Student: An arginine on a target loop meets several residues of this nanobody's CDR3 at once. The target is L-threonylcarbamoyladenylate synthase from Micrococcales: MSPVYDCTTESGRAEGIAAAVEVVRDGGVVVLPTDTVYGIGADAFSPEAVASVLAAKGRGREMPPPVLVPSVRTVDGLATDVPEWARDLIREFWPGPLTLVLKAQSSLMWDLGDTNGTVAVRMPKDDTALALLGEVGPMAVTSANLTGRPPATTVTDAAAQLGAAVAVYLDAGPTTSTEVSTIVDCTADEPVVLRAGAVTQEQLDAVLHPAPDAEEPEPTQALELPADPAADSTPDSSTPDSSTPGETR
The starting nanobody is: EVQLAESGGGLVEPGGSLRLSCAASGRISDVNIMGWGRQAPGKQRELVATIDDDGTAYYVDSVKGRFTISRDNAKNTVYLQMNSLKPEDTAVYYCNAMREADLDIYLLSWGQGTQVTVSS

Predicted starting complex, target first:
């Protein structure tokens, strides 16, 4: 029976994080809380440990896990050619429920699976996760469930699905959000939202297309897109009452 | 494996319209996001629009208000209605299919591409 550490108390969290650090450094697999769902994870730089995460989920290499990072600066070690607008998204939404798909550094000594030169990265907004990541570095982490089953929002559910495949469970109580991370593809010249989740399109647009310093509320409504393409494409270019793809949307 | 077959490209004058179609076949049960990318001469391929199986659509800024993506789930087909076309829209347009598995998103396939040329 794999130990479960109560991370809702300071002493239990300290013991749990210490145990998880030892497991991760030995190439083992842990369950950890995040600001979205519970995650199953391992050292991103241990190919054997990553393979154990995939095996525990019943996945193959065609489904490489995302990577959680302890800090924004860690991205510079994992990714290359990061667009400035993607860095704007990071500044606004990290730590938080935003996942960015980036071009991976080709020199990394890791094996996440069949990644096709990209990596999905996120800095989670969860104190227990960040404390663990701060000690062990980037972790390959995906949802704590058997593939095709509901992602776990409690350690009880994670343990029921994953059992002894996981060496340590960190229990910070039920996750507080029912929403999933938003995923943005940042590997090309313009952002593409692959999934709208907890960070909404309006929030993304506010960062990607900020209103000029002059502000009245600018219409950024979806209602304009299908109704009159000629009107939508021209008015916002002239004044804030027209121009921009205002905020962001 | 997912196979994608595009059609609908061609030559059009500035301000004109085209409608692209892409039919998916093969292992389509895991495909829950479809989209279009494009590659202009000398540039990287970029995604242009995506649509999930609920019909929620996303567009890059350069096409917002001019392009509309839609899908017919019964036919496993995605469409891109392109209006008010500009010379800058000249590219090979590629259909794509993506799978969401346990909250992770994976690109499964690109189509062969269809040429769109906007010139006077």
How does it sit there?

Tutor: That arginine is the target's R59. It forms salt bridges with the binder's D102 and D104 and hydrogen bonds with A101 and Y106. Numbering is sequential along each chain, with no antibody scheme. Every structure and binding effect here is a computer prediction, not a measurement. Each variant is compared with the parent, the best design so far.

Student: Take R99K with D102R in CDR3. R99 grazes target E62 and M63. D102 pairs with K57 and R59 and hydrogen-bonds to S143, T147 and G148.

Tutor: A large predicted loss, with no reliable pose. An arginine facing K57 and R59 probably turns attraction into repulsion, though R99K may contribute.

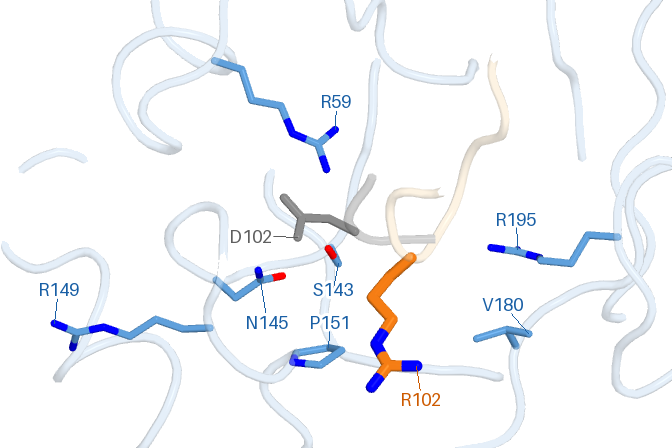
D102R near target R59, S143 and N145, with the old side chain gray, the new one orange and target residues blue. Dashes in these pictures mark polar contacts in a single prediction; some don't hold up in repeat predictions, and the text doesn't count them.

Student: What about L103W with I105D? L103 rests on target V37, P151 and V180, its backbone bonding to R195. I105 lies against I183 and R195.

Tutor: Again the predicted loss is large and the binder has no dependable placement. Tryptophan may be too bulky, or aspartate too polar beside I183; the pair cannot be separated.

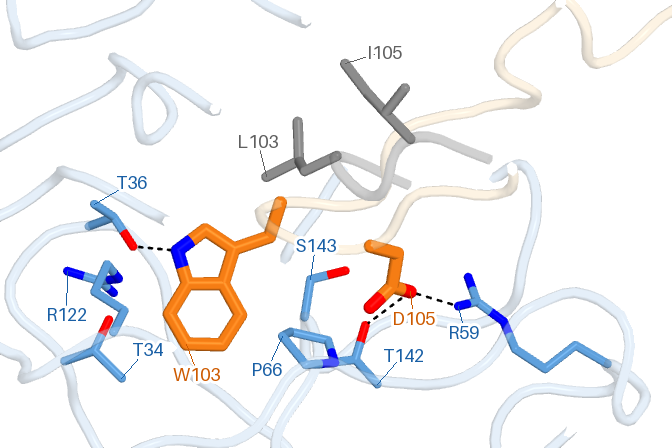
L103W and I105D, with target T36, R59, P66 and T142.

Student: And L103G with I105V, at those same contacts?

Tutor: A predicted gain, so this becomes the parent. The pose shifts: G103 only brushes target S181 and I183, V105 packs against I183 and L194, and framework S62 gains a backbone hydrogen bond to target E190. Smaller side chains may let the loop settle differently, but neither substitution earns the credit alone.

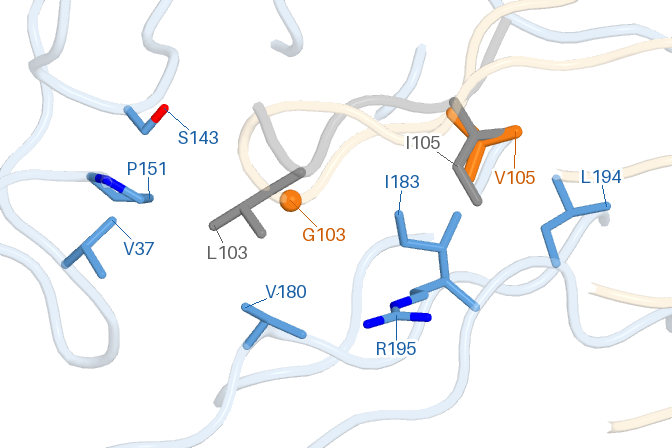
L103G and I105V, with target V37, P151, I183 and L194.

Student: Next come D104E, Y106F and L108G. In this parent, D104 rests on target P66, Y106 hydrogen-bonds to R59 and lies on M63 and P64, and L108 makes no lasting contact.

Tutor: All three are carried forward, with a predicted gain. In a shifted pose, E104 forms a salt bridge with R59, hydrogen-bonds to T142 and packs on P66 and T142. F106 lies against R59, M63 and P64, while G108 stays clear. Glutamate's extra reach plausibly helps, although it is not isolated here.

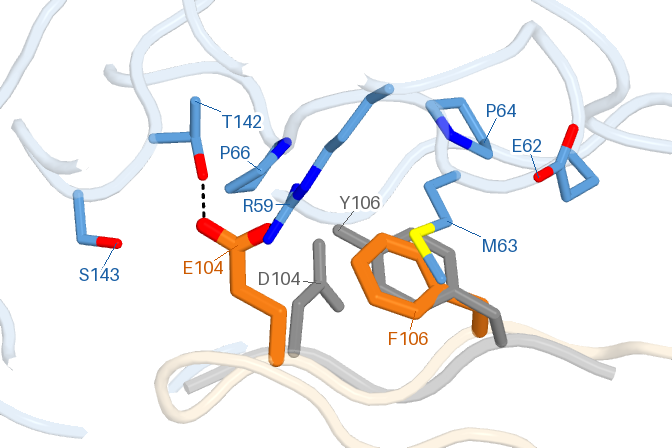
D104E and Y106F, with target R59, M63, P64, P66 and T142.

Student: Suppose we combine M98V, E104D and L107N. E104 has those contacts, M98 grazes target L194, and L107 skims target V101, T118 and L194.

Tutor: That gives a large predicted loss. The pose moves, V98 loses touch, and N107 bonds to the backbone of T115. D104 keeps the salt bridge and hydrogen bond but no longer packs on T142. Poorer nonpolar packing could be responsible, with the blame unassigned.

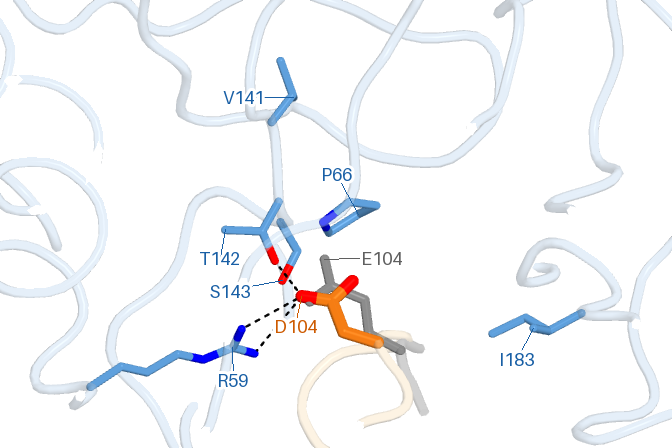
E104D, with target R59, P66 and T142.

Student: How about D30W in CDR1, where the aspartate just reaches target M63?

Tutor: The result is a predicted loss. The pose shifts and W30 merely brushes E62. Such faint contacts do not explain the outcome.

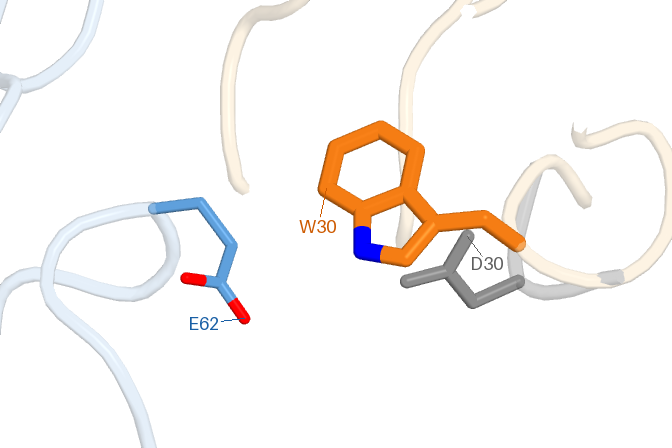
D30W near target E62, with the old binder laid onto the new pose.

Student: Then T50A with L107V? T50, in CDR2, hydrogen-bonds to the backbone of target V193, and L107 still skims V101, T118 and L194.

Tutor: The pair brings a large predicted loss. A50 only grazes V192, and V107 only grazes N116. Alanine has no hydroxyl to bond with the target strand, a likely cost, though the valine may matter too.

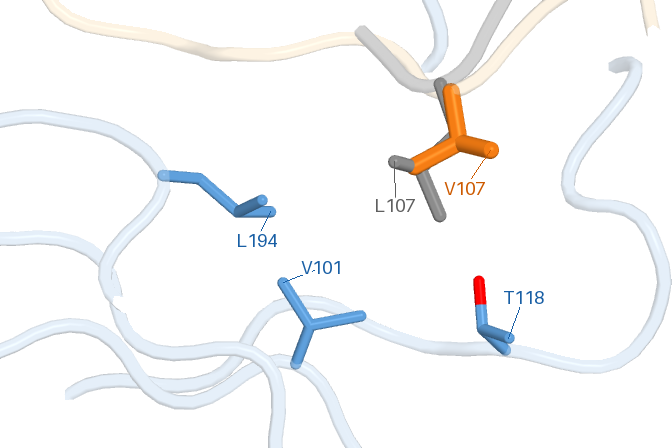
L107V, with target V101, T118 and L194.

Student: E100 in CDR3 makes a salt bridge with target R195. What does E100W do?

Tutor: On its own it causes a large predicted loss. W100 packs against R195 but cannot pair with its charge, which suggests that contact alone is no substitute for an acid.

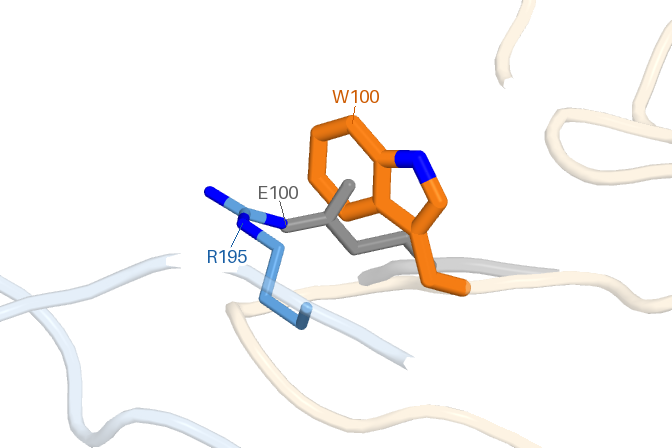
E100W beside target R195.

Student: And L107P, replacing that leucine's light touch on target V101, T118 and L194?

Tutor: Here we get a predicted gain, and P107 joins the parent. It packs on target P64, T115 and N116, although F106 stops packing on R59. The compact ring appears to fit these loops, and its restricted backbone may steady CDR3.

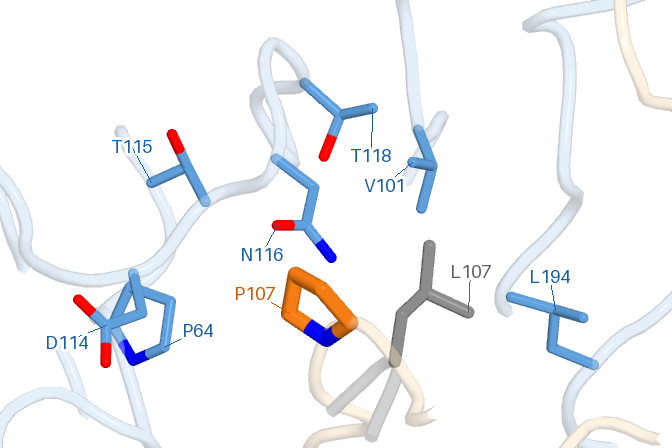
L107P, with target P64, T115, N116 and L194.

Student: Y58 in CDR2 lies on target V193. What happens with Y58N?

Tutor: The prediction is essentially unchanged, so the parent keeps Y58. N58 still packs on V193 and adds a hydrogen bond to its backbone, while framework L47 loses contact with target V192. These effects may cancel.

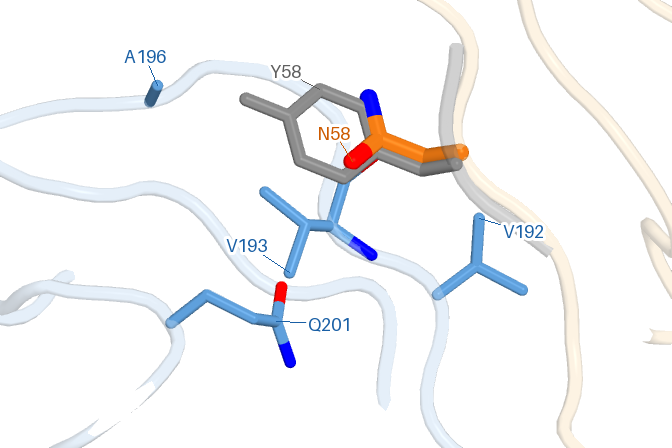
Y58N, with target V192, V193 and A196.

Student: Consider D102S. The aspartate now pairs with target K57 and R59 and hydrogen-bonds to N145.

Tutor: The predicted loss is large, and no trustworthy pose emerges. Serine can hydrogen-bond but is shorter and neutral. Together with the D102R variant, this points to a need for negative charge here.

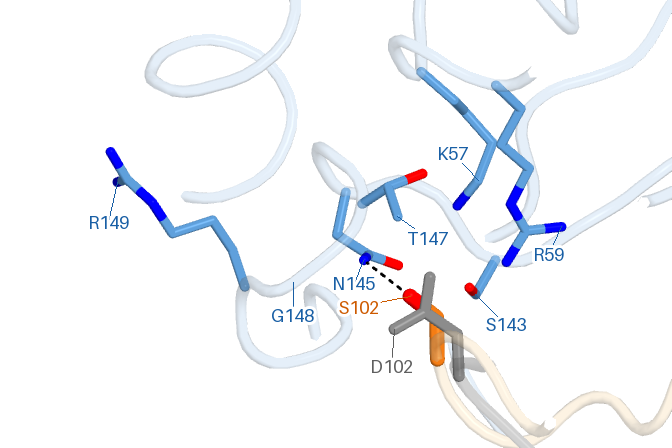
D102S, with target K57, R59 and N145.

Student: What of Y58R with E100K? Y58 rests on target V193, and E100 packs and pairs with R195.

Tutor: They produce a large predicted loss. R58 still lies on V193, but K100 has no stable contact. T50 also loses its hydrogen bond, and E104 its packing. Lysine is probably repelled by R195, consistent with E100W, though Y58R is not cleared.

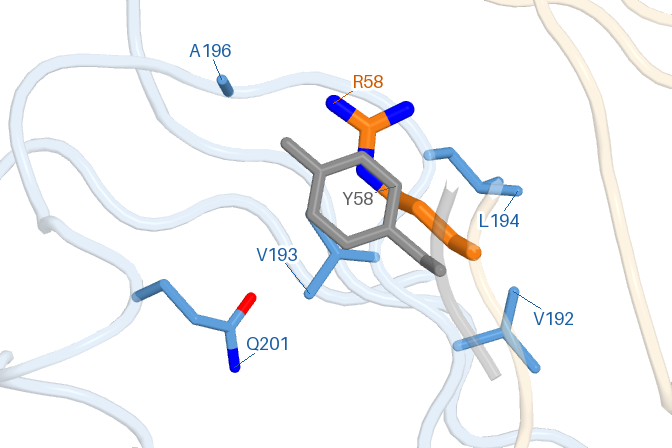
Y58R, with target V192, V193 and L194.

Student: Now I33H, E100W and E104N. I33 in CDR1 grazes target L194, E100 pairs with R195, and E104 engages R59, P66 and T142.

Tutor: No credible pose remains, and the predicted loss is large. E100W is already costly alone, and E104N removes another acid facing an arginine, which may compound it. The histidine's part is unknown.

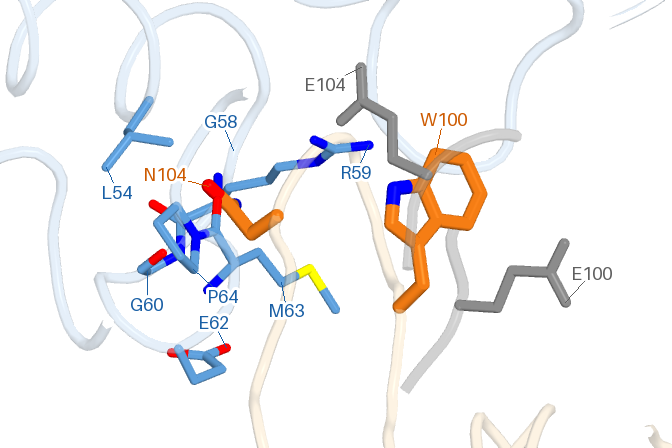
E104N and E100W, with target R59, E62 and M63, the variant laid onto the earlier design's pose.

Student: A101 in CDR3 lightly touches target R59 and M63. How does A101E fare?

Tutor: It comes out as a predicted loss. E101 hydrogen-bonds to the backbone of G148 but makes no salt bridge with R59. The contacts leave the loss unexplained, though an extra acid near arginine evidently need not help.

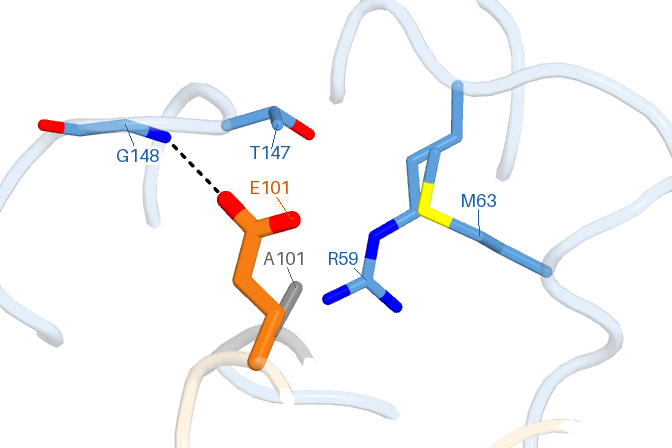
A101E, with target R59, M63, T147 and G148.

Student: And F106M, where the ring lies on target M63 and P64?

Tutor: A large predicted loss follows. The pose shifts, M106 keeps only P64, and neighboring P107 loses its packing on P64, T115 and N116. The flat ring probably positions this stretch of CDR3 in a way flexible methionine cannot.

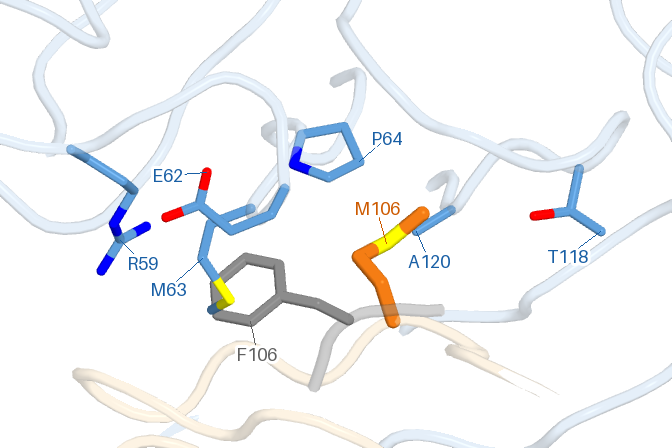
F106M, with target R59, M63 and P64.

Student: Which design comes out best overall?

Tutor: The one carrying L103G, D104E, I105V, Y106F, L107P and L108G. It shows a large predicted gain over the start, with a confidently modelled interface: EVQLAESGGGLVEPGGSLRLSCAASGRISDVNIMGWGRQAPGKQRELVATIDDDGTAYYVDSVKGRFTISRDNAKNTVYLQMNSLKPEDTAVYYCNAMREADGEVFPGSWGQGTQVTVSS

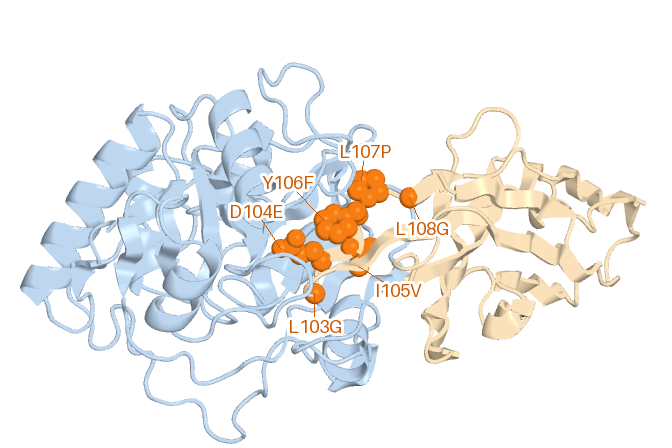
The whole final complex, with the target pale blue, the binder pale orange and side chains that differ from the start as orange spheres.

Student: So what does this target want from a binder?

Tutor: The predictions favor precisely placed acids in CDR3: E100 facing target R195, D102 facing K57 and R59, and E104 reaching R59 and T142. Beside them, they favor an aromatic ring at 106 on target M63 and P64, and proline at 107 against P64, T115 and N116. Glycine at 103 and valine at 105 are favored as a pair, with the valine on I183 and L194.

Outside CDR3, binder T50, Y58 and L47 meet the target strand at V192 and V193, and S62 bonds to E190. The T50 hydroxyl looks worth keeping, while position 58 accepts asparagine too. The predictions argue against neutral or positive side chains at 100 and 102, methionine at 106, glutamate at 101, tryptophan at 30, and tryptophan at 103 combined with aspartate at 105.